Mutating a minibinder against a bacterial toxin

The site on this bacterial toxin mixes exposed aromatic rings with charged and polar side chains, spread over helices, strands and loops. A binder has to cover the rings while leaving the polar groups paired or in water. The starting design, an 84-residue minibinder, approaches with its first and fourth helices and its loops.

Target sequence: MRRKPRLVWDEWNKEHLKKHSVSAAEVEEVFVSKKITRLSYQNRKLLIGKTQNGRLLTVVISKEKQTDPYVVSARDTSQKERRYYYEQTQTDKTI

Starting binder sequence: QFISEEEFAFQAAVFARASKALKAKLAYQLKQGKVDQKELVRYIKGMLSKEEYEVLNGGEDDPAGFDNLEDFVSHYVYMAKKAQ

The two are predicted to dock like this:
């Protein structure tokens, strides 16, 4: 029976997120919320979505068949990613 | 979209070649009982052209999620040591 996937955290990726001033909690908020998903190379996916307080993040996860997703990185979106997000959601608000 | 299909394929090829080479060199270091991250970084950097190196030092649009070559190497070293 299939269960809901859960993000994989370890010492490396928690430390890596600090470089971008992103908390694990913010990544979890994006993961469970409405978001844009894009496929990438190296078995990666880009999740573009908002935290509860409206911060727009790009979360990079790595997922192999039948494994929980590993958080490779997370950062504030680039201008191109932000434009893409609002085009796809038809939401034209930034603060 | 963010990058052309051609640029995406180029970036994907660089990451694939670099990760394969890194895994092989790291496996050798593990067998010798010493892992030297600075040597691994120099090794990977030395095998790349300037253009290829810039892929591994990607910026905010990097779909692989590594900030630079050092982060790329450190991630693989961490994962390999954890798997022991």
């Amino acid at each position: 029976m299939r269960r809901k996937p859960r993000l994989v955290w370890d010492e490396w990726n928690k430390e890596h997120l600090k470089k971008h001033s992103v908390s694990a909690a913010e990544v979890e908020e994006v993961f469970v919320s409405k978001k844009i998903t894009r496929l990438s190379y190296q078995n990666r996916k880009l999740l573009i979505g908002k935290t509860q307080n409206g911060r727009l993040l790009t979360v990079v996860i790595s997922k192999e068949k039948q494994t929980d997703p590993y958080v490779v990185s997370a950062r504030d979106t680039s201008q191109k990613e932000r434009r893409y997000y609002y085009e796809q959601t038809q939401t034209d608000k930034t603060i | 979209q963010f990058i052309s299909e051609e640029e995406f394929a180029f970036q994907a090829a660089v990451f694939a070649r670099a990760s394969k080479a890194l895994k092989a060199k790291l496996a050798y270091q593990l067998k010798q009982g010493k892992v030297d991250q600075k040597e691994l970084v120099r090794y990977i950097k030395g095998m790349l052209s300037k253009e290829e190196y810039e892929v591994l030092n990607g910026g905010e649009d990097d779909p692989a999620g590594f900030d630079n070559l050092e982060d790329f190497v450190s991630h693989y070293v961490y994962m390999a040591k954890k798997a022991q």

All structures here are computed, and every effect on binding is a judgement drawn from a predicted interface, with nothing measured. Each mutant is made from the best design so far, called the template, and compared with it.

The first mutation is Met79Gln, and predicted binding improves. In the binder's fourth helix, Met79 rests against target Tyr70, whereas glutamine hydrogen-bonds to both Tyr70 and target Asp10. Binder Tyr78 also gains a hydrogen bond to the backbone of target Glu11, while binder Gly65 loses its backbone bond to target Ser73. An amide seems to suit these polar neighbours better than a thioether. This mutant becomes the template.

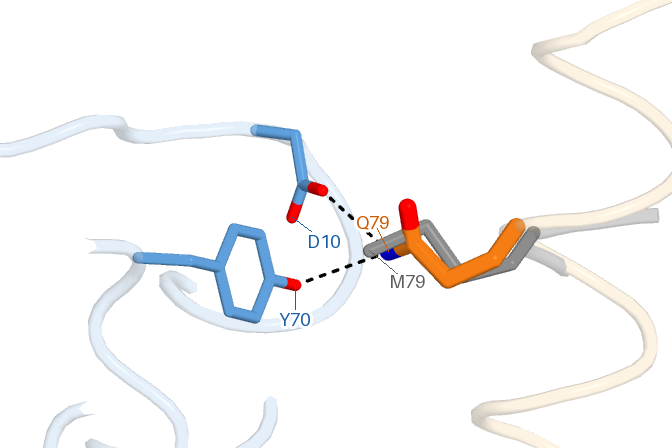
Met79Gln beside target Asp10 and Tyr70, with the old side chain gray, the new one orange and target residues blue. Here and below, any dashes link polar atoms that lie close in one sampled model; a bond that most other predictions lack is treated as absent in the text.

Asp71Tyr: computed binding deteriorates relative to the template. Asp71, in the fourth helix, touches target His16 and forms a salt bridge with target Lys19. Tyrosine lies against both but has no charge to offer. The lost bridge, the bulky ring or the two together could be responsible. Aspartate stays.

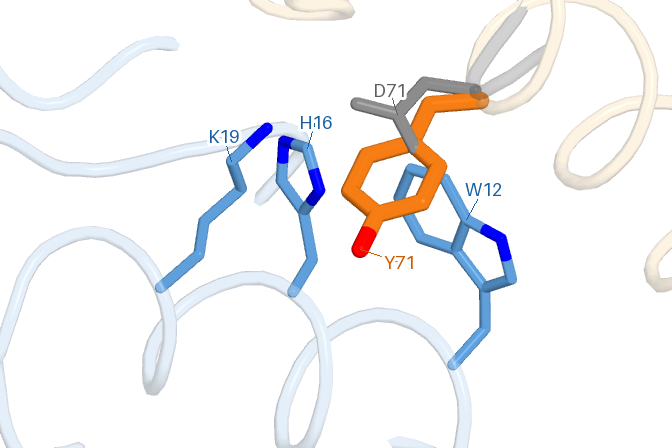
Asp71Tyr with target Trp12, His16 and Lys19.

For the His75Met mutant, binding to the target is predicted to weaken. One turn further along the helix, histidine contacts target Trp12 and Tyr70. Methionine keeps only Trp12, and binder Phe66 also loses touch with that tryptophan. Despite gains elsewhere, a flexible chain appears to fill this aromatic corner less well than a flat ring, so histidine is retained.

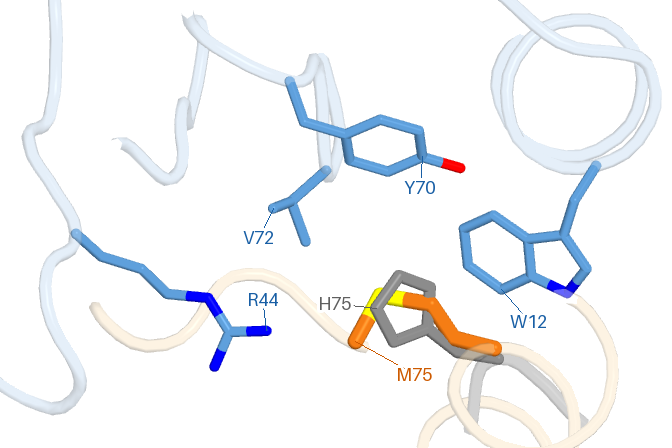
His75Met with target Trp12, Arg44, Tyr70 and Val72.

Next is Asp67Ile, whose modelled binding is worse. In the loop before the fourth helix, Asp67 hydrogen-bonds to target His20. Isoleucine instead leans on target His16, Lys19 and His20, and among other shifts binder Tyr78 lets go of target Glu11. Broader nonpolar contact apparently cannot replace the hydrogen bond, and the mutation is dropped.

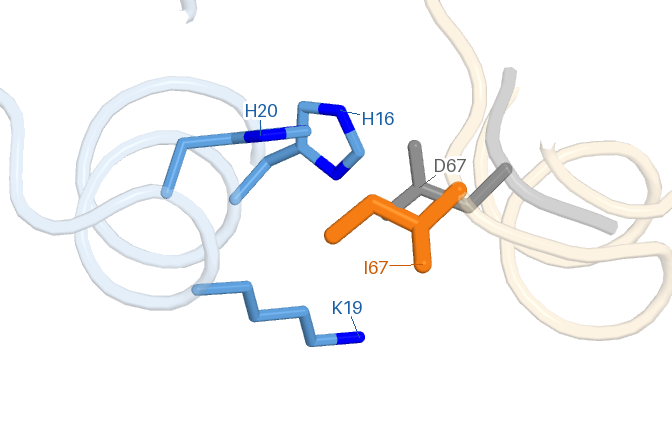
Asp67Ile with target His16, Lys19 and His20.

Gln11Met: predicted binding falls below the template's. Gln11, in the binder's first helix, both lies against target Tyr41 and hydrogen-bonds to it. Methionine preserves only the nonpolar contact, which suggests that the amide contributes something its size alone does not. Glutamine stays.

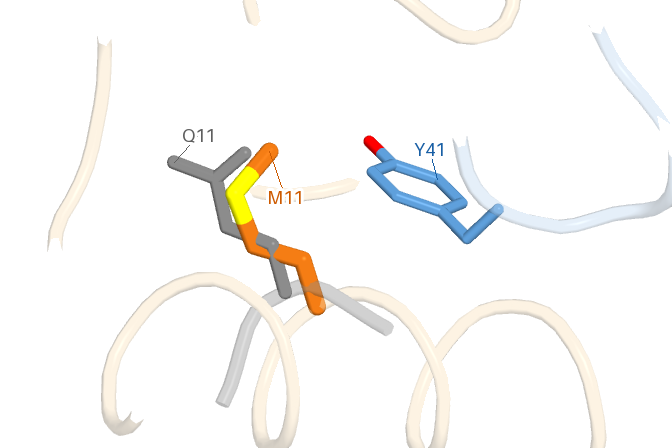
Gln11Met with target Tyr41.

For the Ser74Met mutant, binding is expected to deteriorate sharply. This small serine in the fourth helix hydrogen-bonds to target Trp12, whose indole NH is a natural donor. The longer methionine hardly grazes the ring, so it seems to surrender the bond for almost nothing. The template is unchanged.

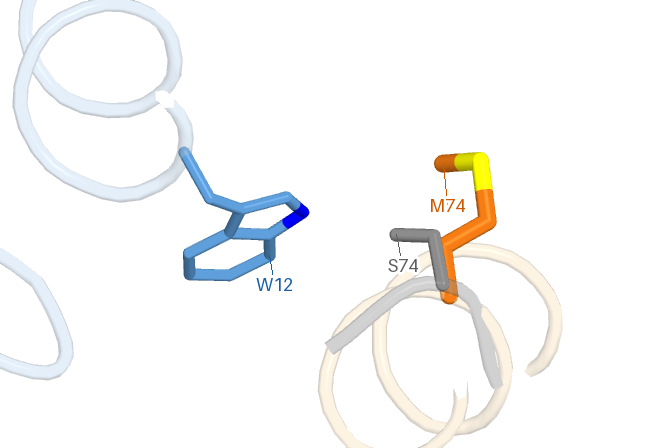
Ser74Met with target Trp12.

With Ser19Glu, computed binding improves. Binder Ser19, in the first helix, makes only glancing contact with Gln42 in a target loop. Glutamate hydrogen-bonds to that residue, plausibly because it has the reach that serine lacks. Binder Asp71 also comes into contact with target Trp12. The template now carries Met79Gln and Ser19Glu.

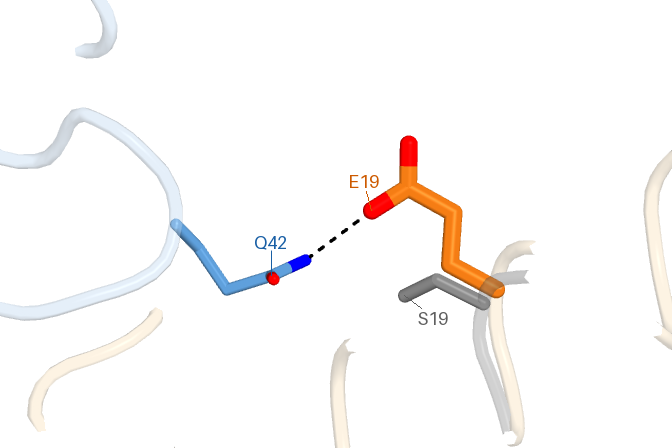
Ser19Glu with target Gln42.

Asp67Leu: predicted binding deteriorates greatly. Leucine touches target His20 but, like isoleucine at this loop position, cannot hydrogen-bond to it. The bonds from binder Gln11 to target Tyr41 and from binder Glu19 to target Gln42 vanish as well. Both nonpolar substitutions point to a need for a polar partner beside His20, and aspartate remains.

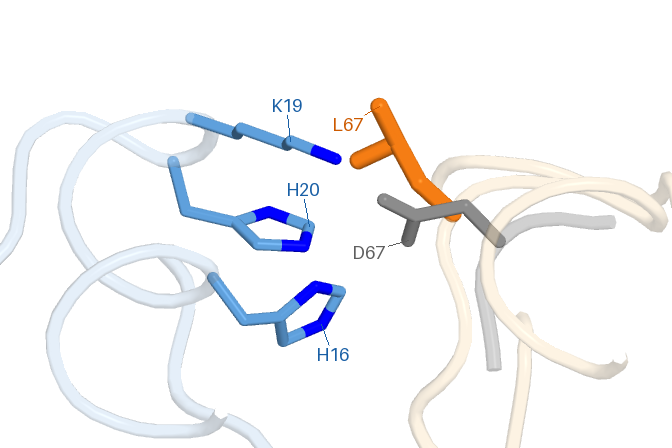
Asp67Leu with target His16, Lys19 and His20.

For the Asp71Met mutant, binding to the target probably persists about unchanged in the model. In the current template, Asp71 touches target Trp12, hydrogen-bonds to His16 and pairs with Lys19. Methionine gives up the polar links and nestles against Trp12 and His16, while binder Asp67 picks up a bond to His16. The salt bridge thus looks replaceable, and the earlier tyrosine may have suffered from its shape. Without a gain, the template stands.

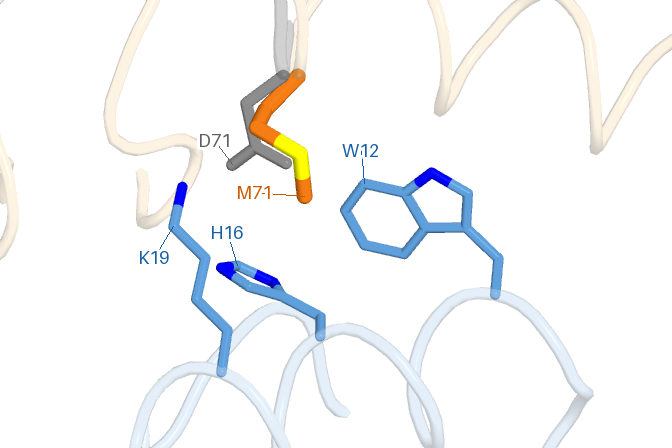
Asp71Met with target Trp12, His16 and Lys19.

The following mutation is Phe8Tyr, and predicted binding holds. Either ring, projecting from the first helix, covers Ser40 and Tyr41 on a target strand. The added hydroxyl bonds to the backbone of Tyr41, but may only repay the cost of leaving water. Phenylalanine is kept.

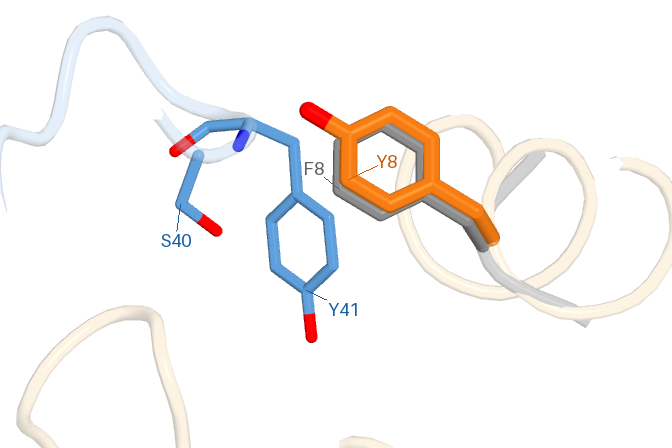
Phe8Tyr with target Ser40 and Tyr41.

Lys82Gly: modelled binding is far weaker than the template's. Lys82, near the end of the fourth helix, forms a salt bridge with target Asp10, whereas glycine makes no lasting contact. Glycine also tends to loosen helices, so both charge pairing and helix stability may suffer. Lysine stays.

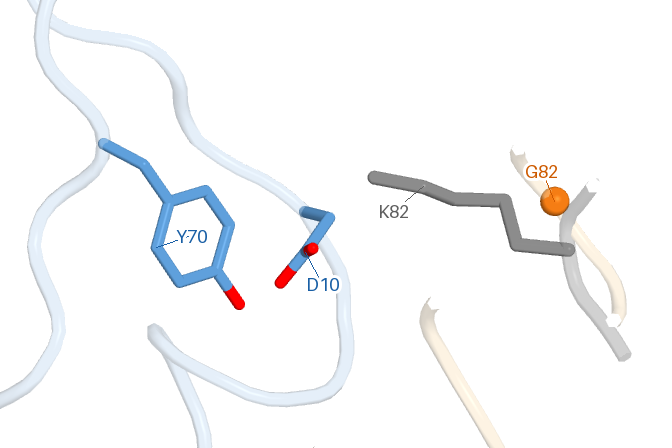
Lys82Gly with target Asp10 and Tyr70.

For the Ala12Lys mutant, binding is predicted to worsen. Binder Ala12, in the first helix, sits against target Tyr41, and lysine does the same without finding a partner for its charge. The contacts do not show a clear cause, though a long side chain may be awkward here. The mutation is set aside.

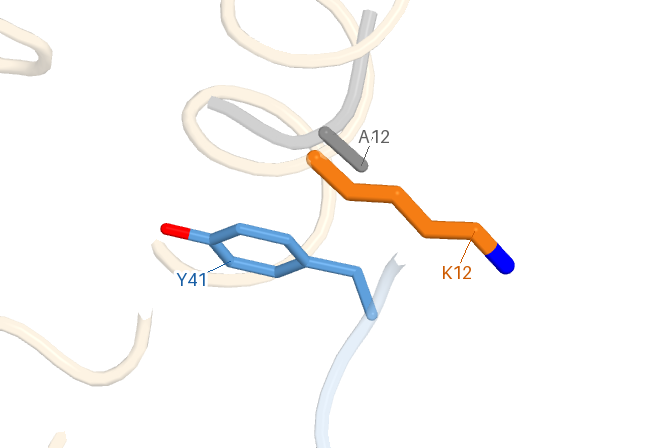
Ala12Lys with target Tyr41.

With Tyr78Lys, computed binding worsens greatly. From the fourth helix, Tyr78 spreads across target Asp10, Glu11 and Trp12 and hydrogen-bonds to the Glu11 backbone. Lysine retains only Trp12, forming no salt bridge with either acid, and binder Glu19 loses its bond to target Gln42. The broad ring and its hydroxyl seem to matter more than a complementary charge, so tyrosine remains.

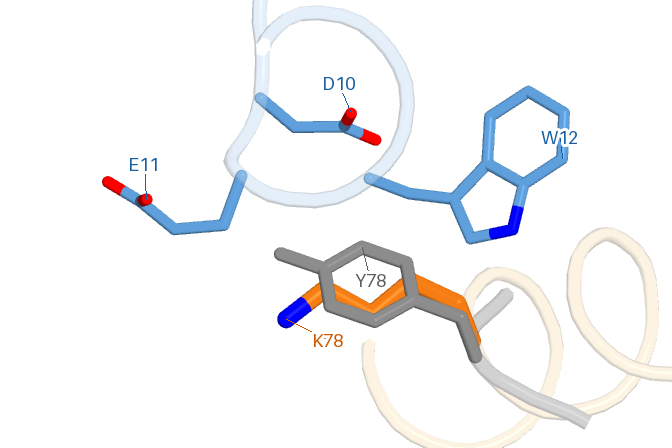
Tyr78Lys with target Asp10, Glu11 and Trp12.

Phe2His: predicted binding drops steeply. In the binder's N-terminal loop, Phe2 lies against Lys80 and Tyr84 of a target helix. Histidine keeps no stable hold on the target, and binder Phe15 parts from target Gln42. The smaller, more polar ring probably gains less from settling on this patch. The template keeps phenylalanine.

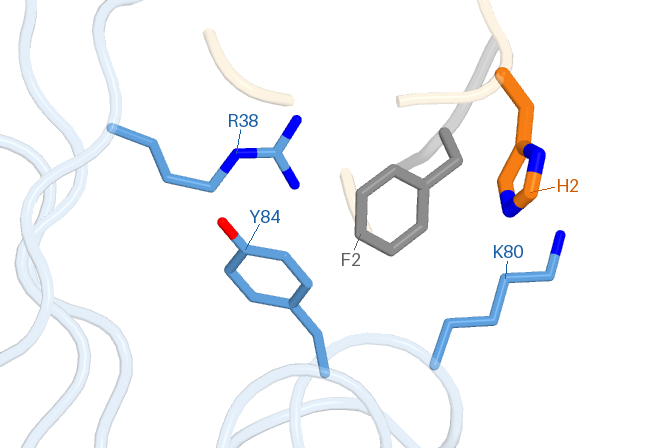
Phe2His with target Arg38, Lys80 and Tyr84.

For the Pro63Ile mutant, binding is expected to deteriorate. This loop proline rests on target Tyr41. Isoleucine leaves the ring and makes a backbone hydrogen bond to target Ser40, and binder Phe8 and Gln11 lose Tyr41 too. A new salt bridge from binder Glu19 to target Arg44 does not compensate. Proline, which may help organise the cluster around Tyr41, is retained.

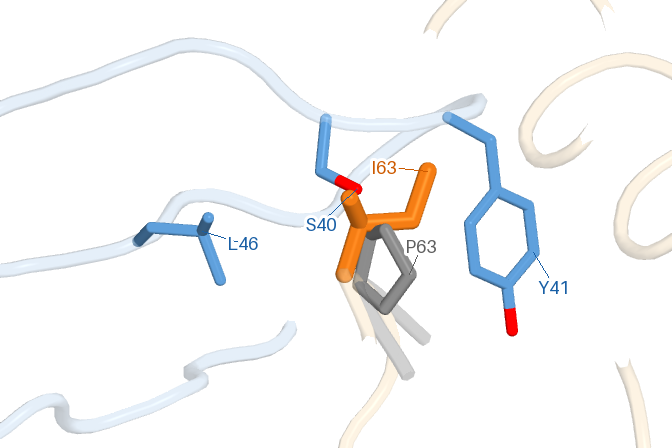
Pro63Ile with target Ser40, Tyr41 and Leu46.

The next mutation is Phe15Tyr, and modelled binding stays about level. Both rings reach from the first helix to target Tyr41 and Gln42. The hydroxyl adds no bond to the target and seems simply tolerated, so the template is unchanged.

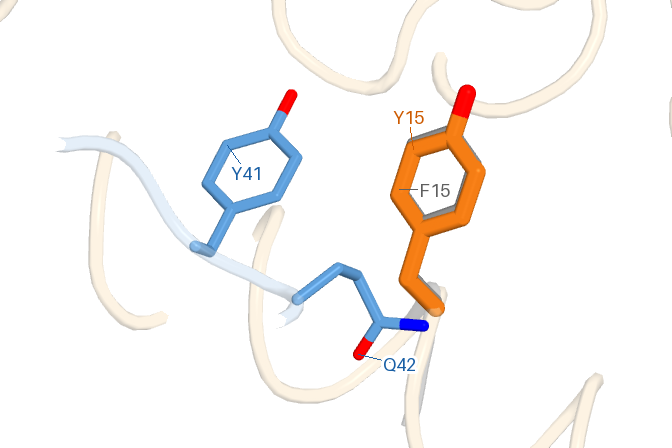
Phe15Tyr with target Tyr41 and Gln42.

Ala12Leu: predicted binding is much worse than the template's. Leucine keeps the contact with target Tyr41 and extends to Gln42, but binder Phe15, a helical turn away, loses Gln42. Together with the lysine result, this suggests that larger side chains crowd the position, whether charged or nonpolar. Alanine stays.

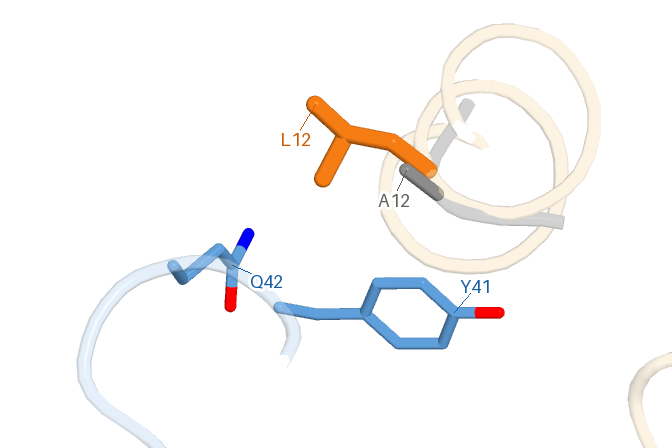
Ala12Leu with target Tyr41 and Gln42.

The best design overall carries Met79Gln and Ser19Glu. Its interface is modelled with confidence, and it is predicted to bind far better than the starting design.

Final binder sequence: QFISEEEFAFQAAVFARAEKALKAKLAYQLKQGKVDQKELVRYIKGMLSKEEYEVLNGGEDDPAGFDNLEDFVSHYVYQAKKAQ

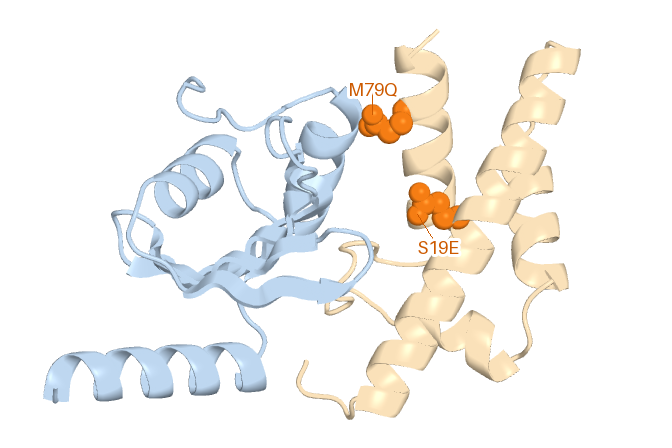
The whole final complex, with the target pale blue, the binder pale orange and side chains that differ from the start as orange spheres.

The predictions favor a binder that surrounds two target rings, Trp12 and Tyr41. Around Trp12, they favor a small hydrogen-bonding serine at binder position 74, histidine at 75 and tyrosine at 78. Around Tyr41, they favor phenylalanine or tyrosine at binder positions 8 and 15, glutamine at 11, a small alanine at 12 and proline at 63. Binder Phe2 supplies a separate nonpolar hold on target Lys80 and Tyr84.

Beside these rings, the target appears to want polar partners: binder Gln79 for its Asp10 and Tyr70, Lys82 for its Asp10, Asp67 for its His20 and Glu19 for its Gln42. Binder position 71 accepts aspartate or methionine but fares worse with tyrosine. The predictions argue against enlarging binder position 12, replacing the rings at 2, 63, 75 and 78, removing the lysine at 82, or trading the hydrogen bonds at 11, 67 and 74 for nonpolar side chains.